The target was L-threonylcarbamoyladenylate synthase from Chloroflexota, possibly a single domain of it: MTQILSVNEESLILAANILLDGGVVCIPTDTVYGITSIADDVSAVKRVFQLKNRPEGTPLPIFISSATELDEYTVGFSPEAKMLANEFWPGALTIIANRSDSIPPITVAGFPSAGFRIPNHYVPIKLAKLTRKPITGTSANLSGQPEAKNVDDVVRMFGKDNPNLDMVLDGGSLSGTIPSTVVDVTSGDLKIIRVGMVGEDAIRSILCQE

The starting design was a 71-residue minibinder: MTEVEKTFEEYLEKFRKYYEWKYENGRIDSLKEAEEYAKRIKKLFDEGDEEGKKKALFELQLKLMFDFWND

Predicted complex (target, then binder):
């Protein structure tokens, strides 16, 4: 049974406990509503793929609460990547970095890398803090449909009682429509994978400060 | 089969399955461009020496990441 609760201190604690028990929760973010589970919980991650009707074999973005957590979840995180994280986080920049073994293959489609972000929204940050775990943060949409901006969109898309969605945190209507910018720093050279809210010029300006 | 060859074939299979899924779900109108890409990257891999094979594998990996994150 899918619970729909307004965002408050009590519902955030309940959502964190649901996540730790292998649950899947829809949450507001700084952009659109997101589908989240504990990132290292294999069965919960499978439920996220089932909910989105999307093949396993696509990577899921990972939300963390602090850049210092990257010491645990990445290997060889470059000085350039640290500069980007320091400048743009919290914010709409996803950094793809080489992952440690703490992130299971299913979450990242078997790649040696993972996409990390600290969203500029207190809900995902608070949930990552309360669970003390990285959480998945993929957009709340079925494949080929627009992302959800409010709970009505979430209910229209997934139904009021979805077996793969345990809870929806209602944070009202979201105004964001531009996705995060995605960069890959795994090779030592910066690769722009997706241009979104953070412009390419802003990124290159930070890396070229001499 | 070397680890580089095994990984390349695994990624090429992911690429083909992903584009077949997109075609079946109306996300693209034709498989032609995906098939042409698959043939081209496979040729680059097969004809490459040790370093050429690694470069082709990395190119395929980036293509998959590009497609997955922009979908």
């Amino acid at each position: 049974m899918t619970q729909i609760l307004s965002v408050n201190e009590e519902s955030l604690i309940l959502a964190a406990n649901i996540l730790l028990d292998g649950g899947v929760v829809c949450i507001p973010t700084d952009t659109v509503y997101g589908i989240t589970s504990i990132a290292d919980d294999v069965s919960a991650v499978k439920r996220v793929f089932q909910l989105k009707n999307r093949p396993e074999g696509t990577p899921l973005p990972i939300f963390i609460s602090s850049a210092t957590e990257l010491d645990e979840y990445t290997v060889g995180f470059s000085p350039e990547a640290k500069m980007l994280a320091n400048e743009f986080w919290p914010g709409a920049l996803t950094i793809i970095a080489n992952r440690s073994d703490s992130i299971p293959p299913i979450t990242v489609a078997g790649f040696p890398s993972a996409g990390f972000r600290i969203p500029n929204h207190y809900v995902p940050i608070k949930l990552a803090k309360l669970t003390r775990k990285p959480i998945t943060g993929t957009s709340a949409n079925l494949s080929g449909q627009p992302e959800a901006k409010n709970v009505d969109d979430v209910v229209r898309m997934f139904g009021k009682d979805n077996p793969n969605l345990d809870m929806v945190l209602d944070g009202g209507s979201l105004s964001g429509t531009i996705p995060s910018t995605v960069v890959d720093v795994t090779s030592g050279d910066l690769k722009i994978i997706r241009v979104g809210m953070v412009g390419e010029d802003a990124i290159r300006s930070i890396l070229c400060q001499e | 089969m070397t680890e580089v060859e095994k990984t390349f074939e695994e990624y090429l299979e992911k690429f083909r399955k992903y584009y077949e899924w997109k075609y079946e779900n109306g996300r693209i109108d034709s498989l032609k461009e995906a098939e042409e890409y698959a043939k081209r990257i496979k040729k680059l891999f097969d004809e490459g020496d040790e370093e050429g094979k690694k470069k082709a594998l990395f190119e395929l990996q980036l293509k998959l990441m590009f497609d997955f994150w922009n979908d």

The site combined target strands, bearing I96, G115, V182 and I193, with loops bearing P55, T58, P59, F111 and S143. The binder's third helix lay across both, while its first helix and the following loop met the target's loops. All structures and binding outcomes were computational estimates, and none was measured. Each mutant was made from the running best and compared with it.

## Mutant 1: position 65

M65→F gave a predicted loss. The methionine had packed against the target's I96 and F111, whereas the mutant could not be placed with confidence. A rigid ring may have fitted this space less well than a flexible chain.

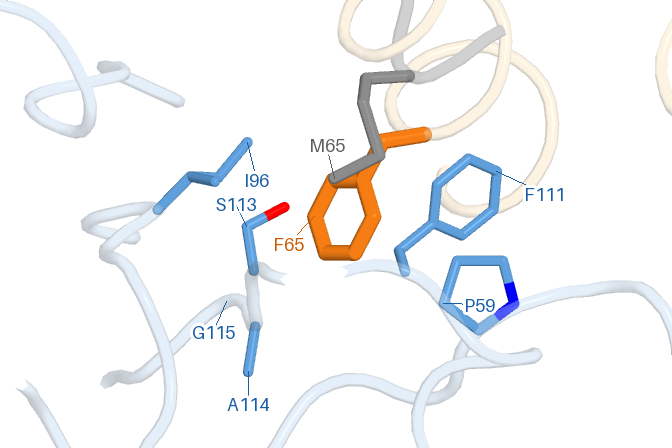
M65→F near the target's I96 and F111, with the old side chain gray, the new one orange and target residues blue. The close-ups each come from a single predicted structure, whose polar contacts are dashed; the description keeps to bonds found in a majority of the models.

## Mutant 2: positions 21 and 66

W21→I + F66→Y also brought a predicted loss. W21 had rested on the target's P55 and S143, and F66 on its I193. With no reliable model of the new complex, neither edit could be singled out.

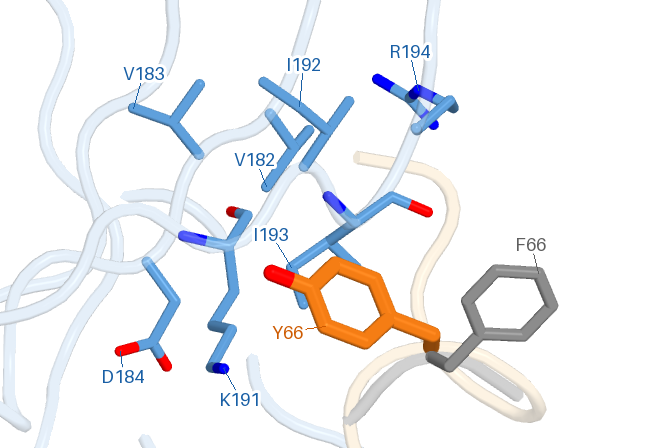
F66→Y, laid onto the earlier pose, near the target's K191 and I193.

## Mutant 3: position 69

For W69→D, the prediction was a loss. The tryptophan had filled a largely nonpolar pocket including the target's P59, P61, I96, V182 and I193. The mutant's position was uncertain, but burying a small, charged side chain there would probably be costly.

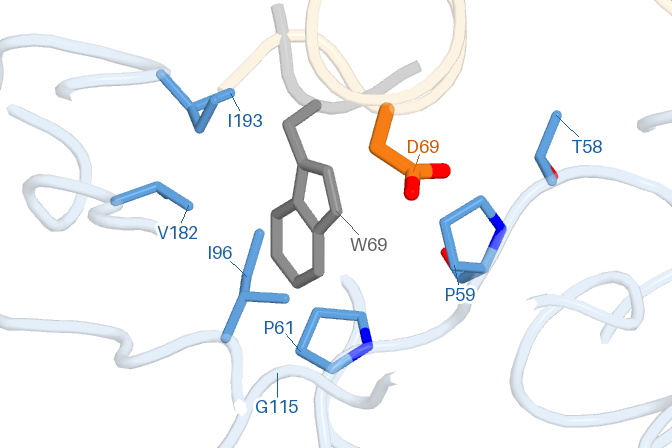
W69→D, laid onto the earlier pose, among the target's P59, P61, I96 and V182.

## Mutant 4: position 27

R27→Q produced a predicted gain and became the running best. Glutamine kept this loop position against the target's G144 but lacked the arginine's hydrogen bond to S143. The contacts did not explain the improvement.

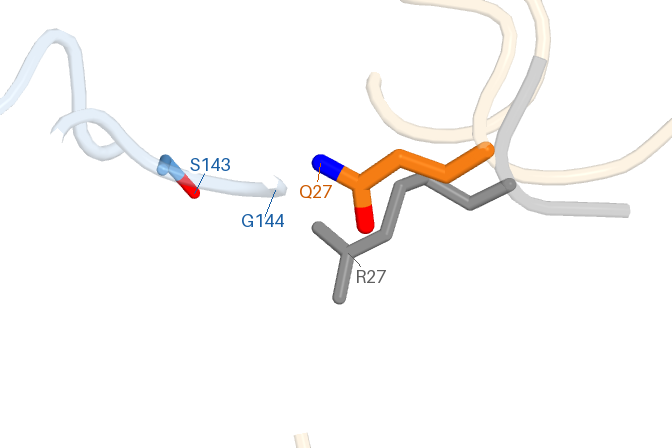
R27→Q beside the target's S143 and G144.

## Mutant 5: position 69

W69→L led to a predicted loss. Leucine retained the target's I96 and V182 and the backbone hydrogen bond to R194, but no longer reached P61, T94, G115 or I193. Despite new contacts nearby, it seemed too small for the pocket.

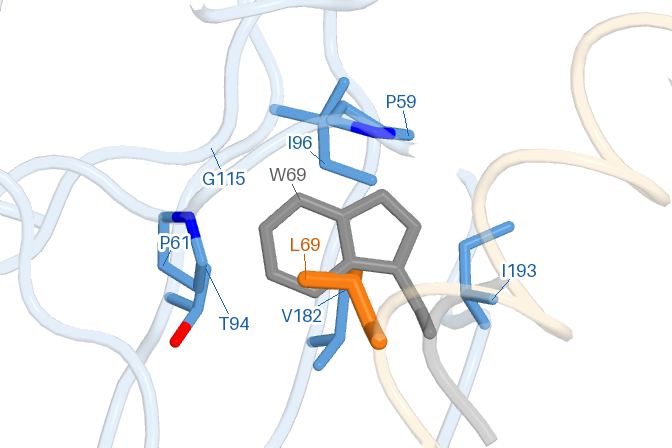
W69→L among the target's P61, I96, G115 and V182.

## Mutant 6: positions 64 and 69

A predicted loss followed L64→M + W69→Y. Methionine met the target's F111 as leucine had. Tyrosine packed against the target's P59, P61 and I96, but gave up T94, G115, V182, I193 and the backbone bond to R194. Looser seating may have mattered, although the two edits were not separated.

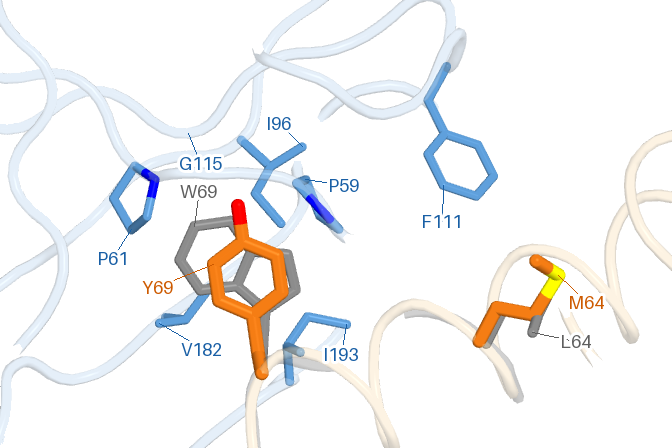
L64→M + W69→Y near the target's P59, P61, I96 and F111.

## Mutant 7: positions 14 and 66

K14→Y + F66→K caused a large predicted loss, and no dependable complex emerged. K14 had lain against the target's F111 and hydrogen-bonded to the backbone of A109, while F66 had covered I193. Either the displaced hydrogen-bond donor or the charge beside a nonpolar residue could have been responsible.

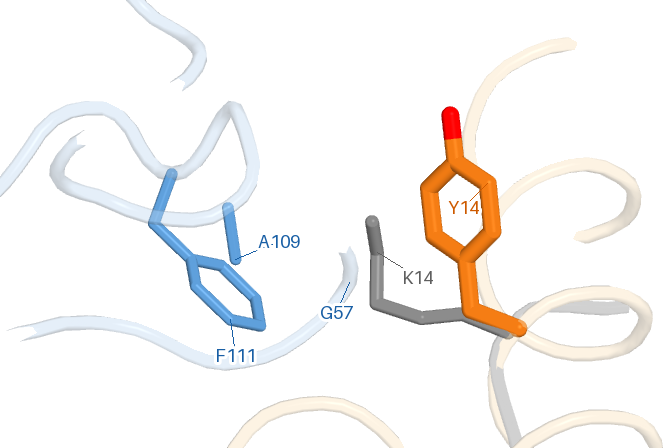
K14→Y, laid onto the earlier pose, near the target's A109 and F111.

## Mutant 8: positions 61 and 70

With Q61→Y + N70→S came a large predicted gain, and both edits were carried forward. Glutamine had only packed against the target's F111; tyrosine kept that contact, added packing on D184, and hydrogen-bonded to S113 and D184. Serine lost the asparagine's bond to the target's I193 backbone and only grazed R194. The contacts pointed to tyrosine, whose ring and hydroxyl suited this mixed surface, but neither edit was tested alone.

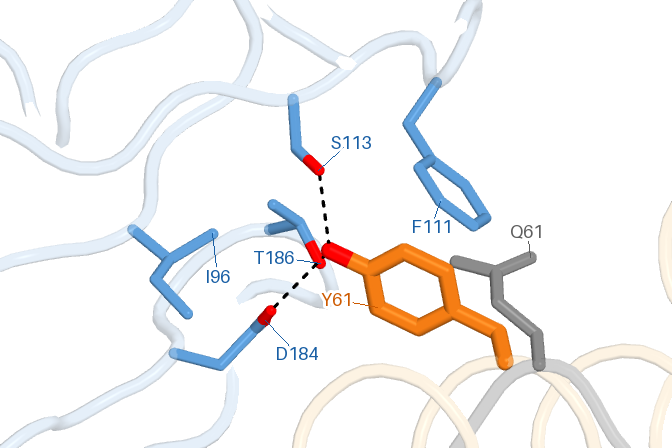
Q61→Y among the target's F111, S113 and D184.

## Mutant 9: position 62

L62→H resulted in a predicted loss. Both side chains packed against the target's K191, so the contacts offered little explanation. Leucine may have better matched the lysine's hydrocarbon stem.

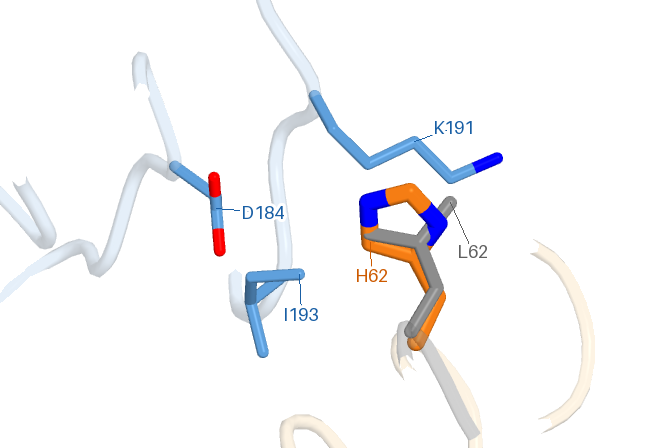
L62→H near the target's D184, K191 and I193.

## Mutant 10: positions 66 and 69

F66→H + W69→Y yielded a predicted gain and became the running best. Histidine preserved the contact with the target's I193. Tyrosine lost the target's T94 but kept the other pocket contacts and the R194 bond, and added a hydrogen bond to the G115 backbone. That bond had been absent in mutant 6, suggesting that the tyrosine's fit depended on the surrounding binder residues.

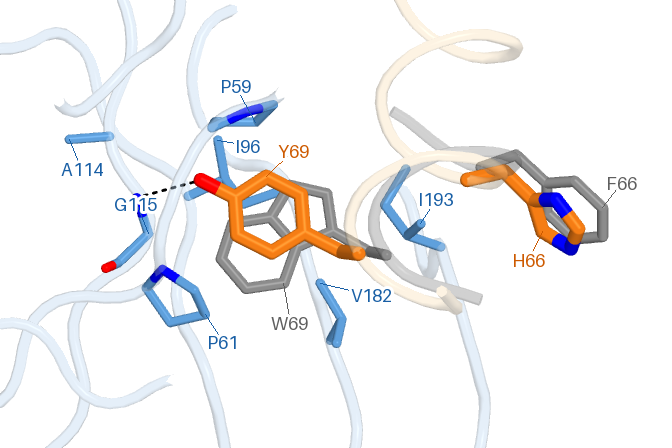
F66→H + W69→Y near the target's P61, G115, V182 and I193.

## Mutant 11: positions 61 and 66

The predicted loss from Y61→R + H66→F was large. Arginine formed a salt bridge with the target's D184 and hydrogen bonds to S113 and T186, but left F111. Phenylalanine met the target's I193 as histidine had. Polar bonds apparently could not replace the ring against F111, though the reversion at 66 may have contributed.

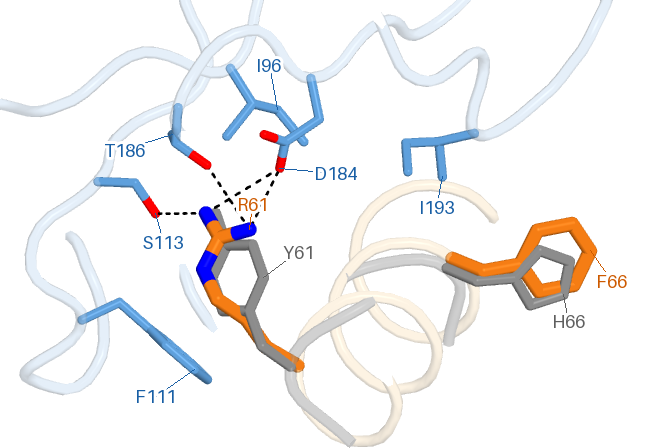
Y61→R + H66→F near the target's F111, S113, D184 and I193.

## Mutant 12: positions 21 and 65

W21→T + M65→L amounted to a predicted loss. Threonine made no lasting contact where tryptophan had covered the target's P55 and S143. Leucine kept the target's I96 and I193 but exchanged F111 for D184, and the binder's Y69 lost its hold on G115. Either edit could have loosened the interface.

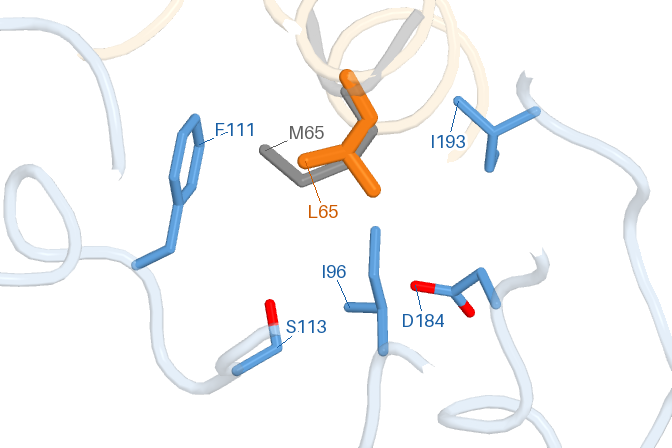
M65→L among the target's I96, F111, D184 and I193.

## Mutant 13: position 61

Y61→E alone gave a large predicted loss. Glutamate held none of the tyrosine's contacts with the target's F111, S113 and D184, and the binder's L62 and M65 each lost a contact too. Removing the ring and placing an acid beside D184 probably both hurt.

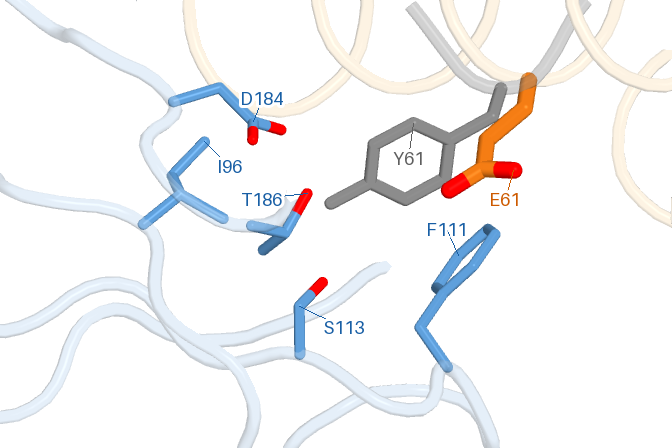
Y61→E near the target's F111, S113 and D184.

## Mutant 14: positions 58 and 65

F58→K + M65→Y registered a predicted loss. Lysine traded packing on the target's S187 and K191 for a salt bridge to D184 and hydrogen bonds to T186 and S187. Tyrosine kept the methionine's partners and added the target's P59 and bonds to S113, while the binder's Y69 left I96. The extra bonds may not have compensated for disturbed packing.

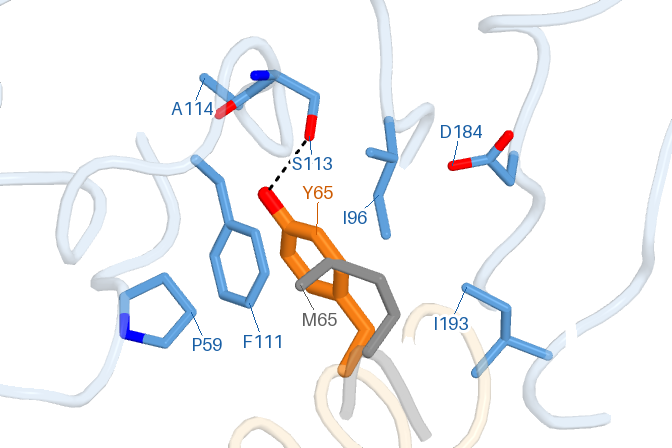
M65→Y among the target's P59, I96, F111 and S113.

## Mutant 15: positions 58 and 68

F58→R + F68→D likewise showed a predicted loss. Arginine replaced the ring's packing with the same polar links that lysine had made. Aspartate stayed against the target's T58 and P59 but lost F111. Both edits exchanged aromatic surface for charge, and their costs could not be separated.

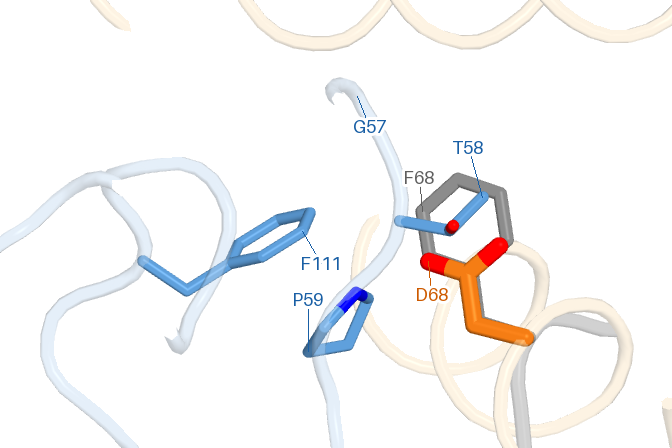
F68→D near the target's T58, P59 and F111.

## Mutant 16: position 62

The outcome of L62→E was a predicted loss. Leucine had packed against the target's D184 and K191, whereas glutamate merely brushed K191 and I193. Together with mutant 9, this suggested a preference for a nonpolar side chain despite the charged surroundings.

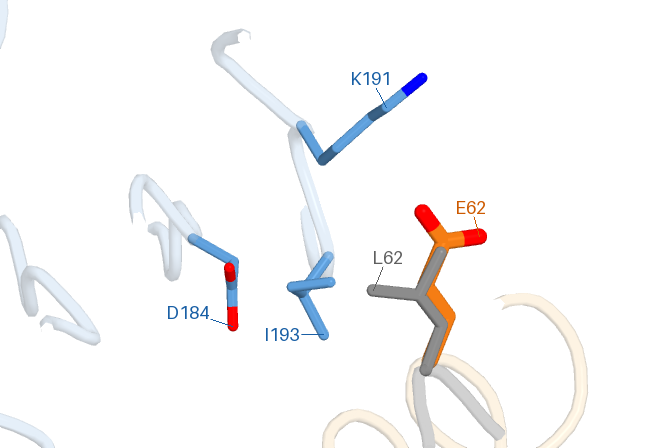
L62→E near the target's D184, K191 and I193.

## Mutant 17: position 71

D71→N left predicted binding essentially unchanged and was not kept. The terminal aspartate's hydrogen bond to the target's S143 gave way to glancing contacts with R54 and R194, suggesting that the bond contributed little.

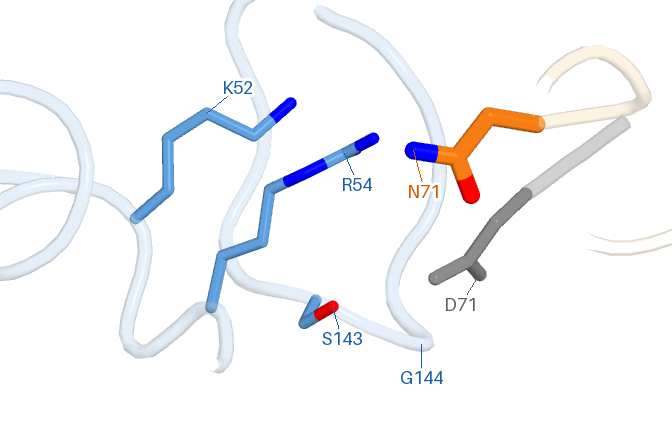
D71→N near the target's R54 and S143.

## The final design

The overall best was mutant 10, carrying R27→Q + Q61→Y + F66→H + W69→Y + N70→S. It showed a large predicted gain over the start, with a confidently modelled interface.

Its sequence was: MTEVEKTFEEYLEKFRKYYEWKYENGQIDSLKEAEEYAKRIKKLFDEGDEEGKKKALFELYLKLMHDFYSD

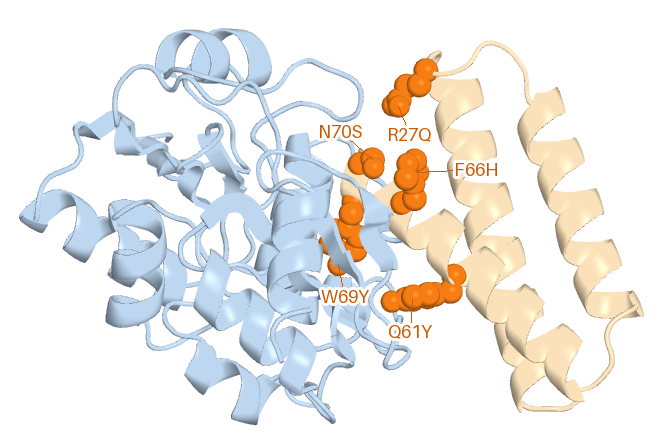
The final complex, with the target pale blue, the binder pale orange and side chains that differ from the start as orange spheres.

The predictions favored an interface built on the binder's third helix. At binder position 61 they favored tyrosine, packing against the target's F111 while bonding to S113 and D184. Position 69 called for a large aromatic residue in the pocket by the target's P61, I96 and V182, with tyrosine succeeding when it bonded to the G115 backbone and was accompanied by H66. Flexible methionine was preferred at 65, leucine at 62 and neutral glutamine at 27. The binder's K14, W21, F58 and F68 also appeared worth keeping, although they were changed only in paired edits.

The predictions argued against acids at binder positions 61, 62 and 69, smaller nonaromatic residues at 69, and rings at 65. They also argued against trading aromatic packing for charge: every mutant that formed a salt bridge to the target's D184 this way gave a predicted loss.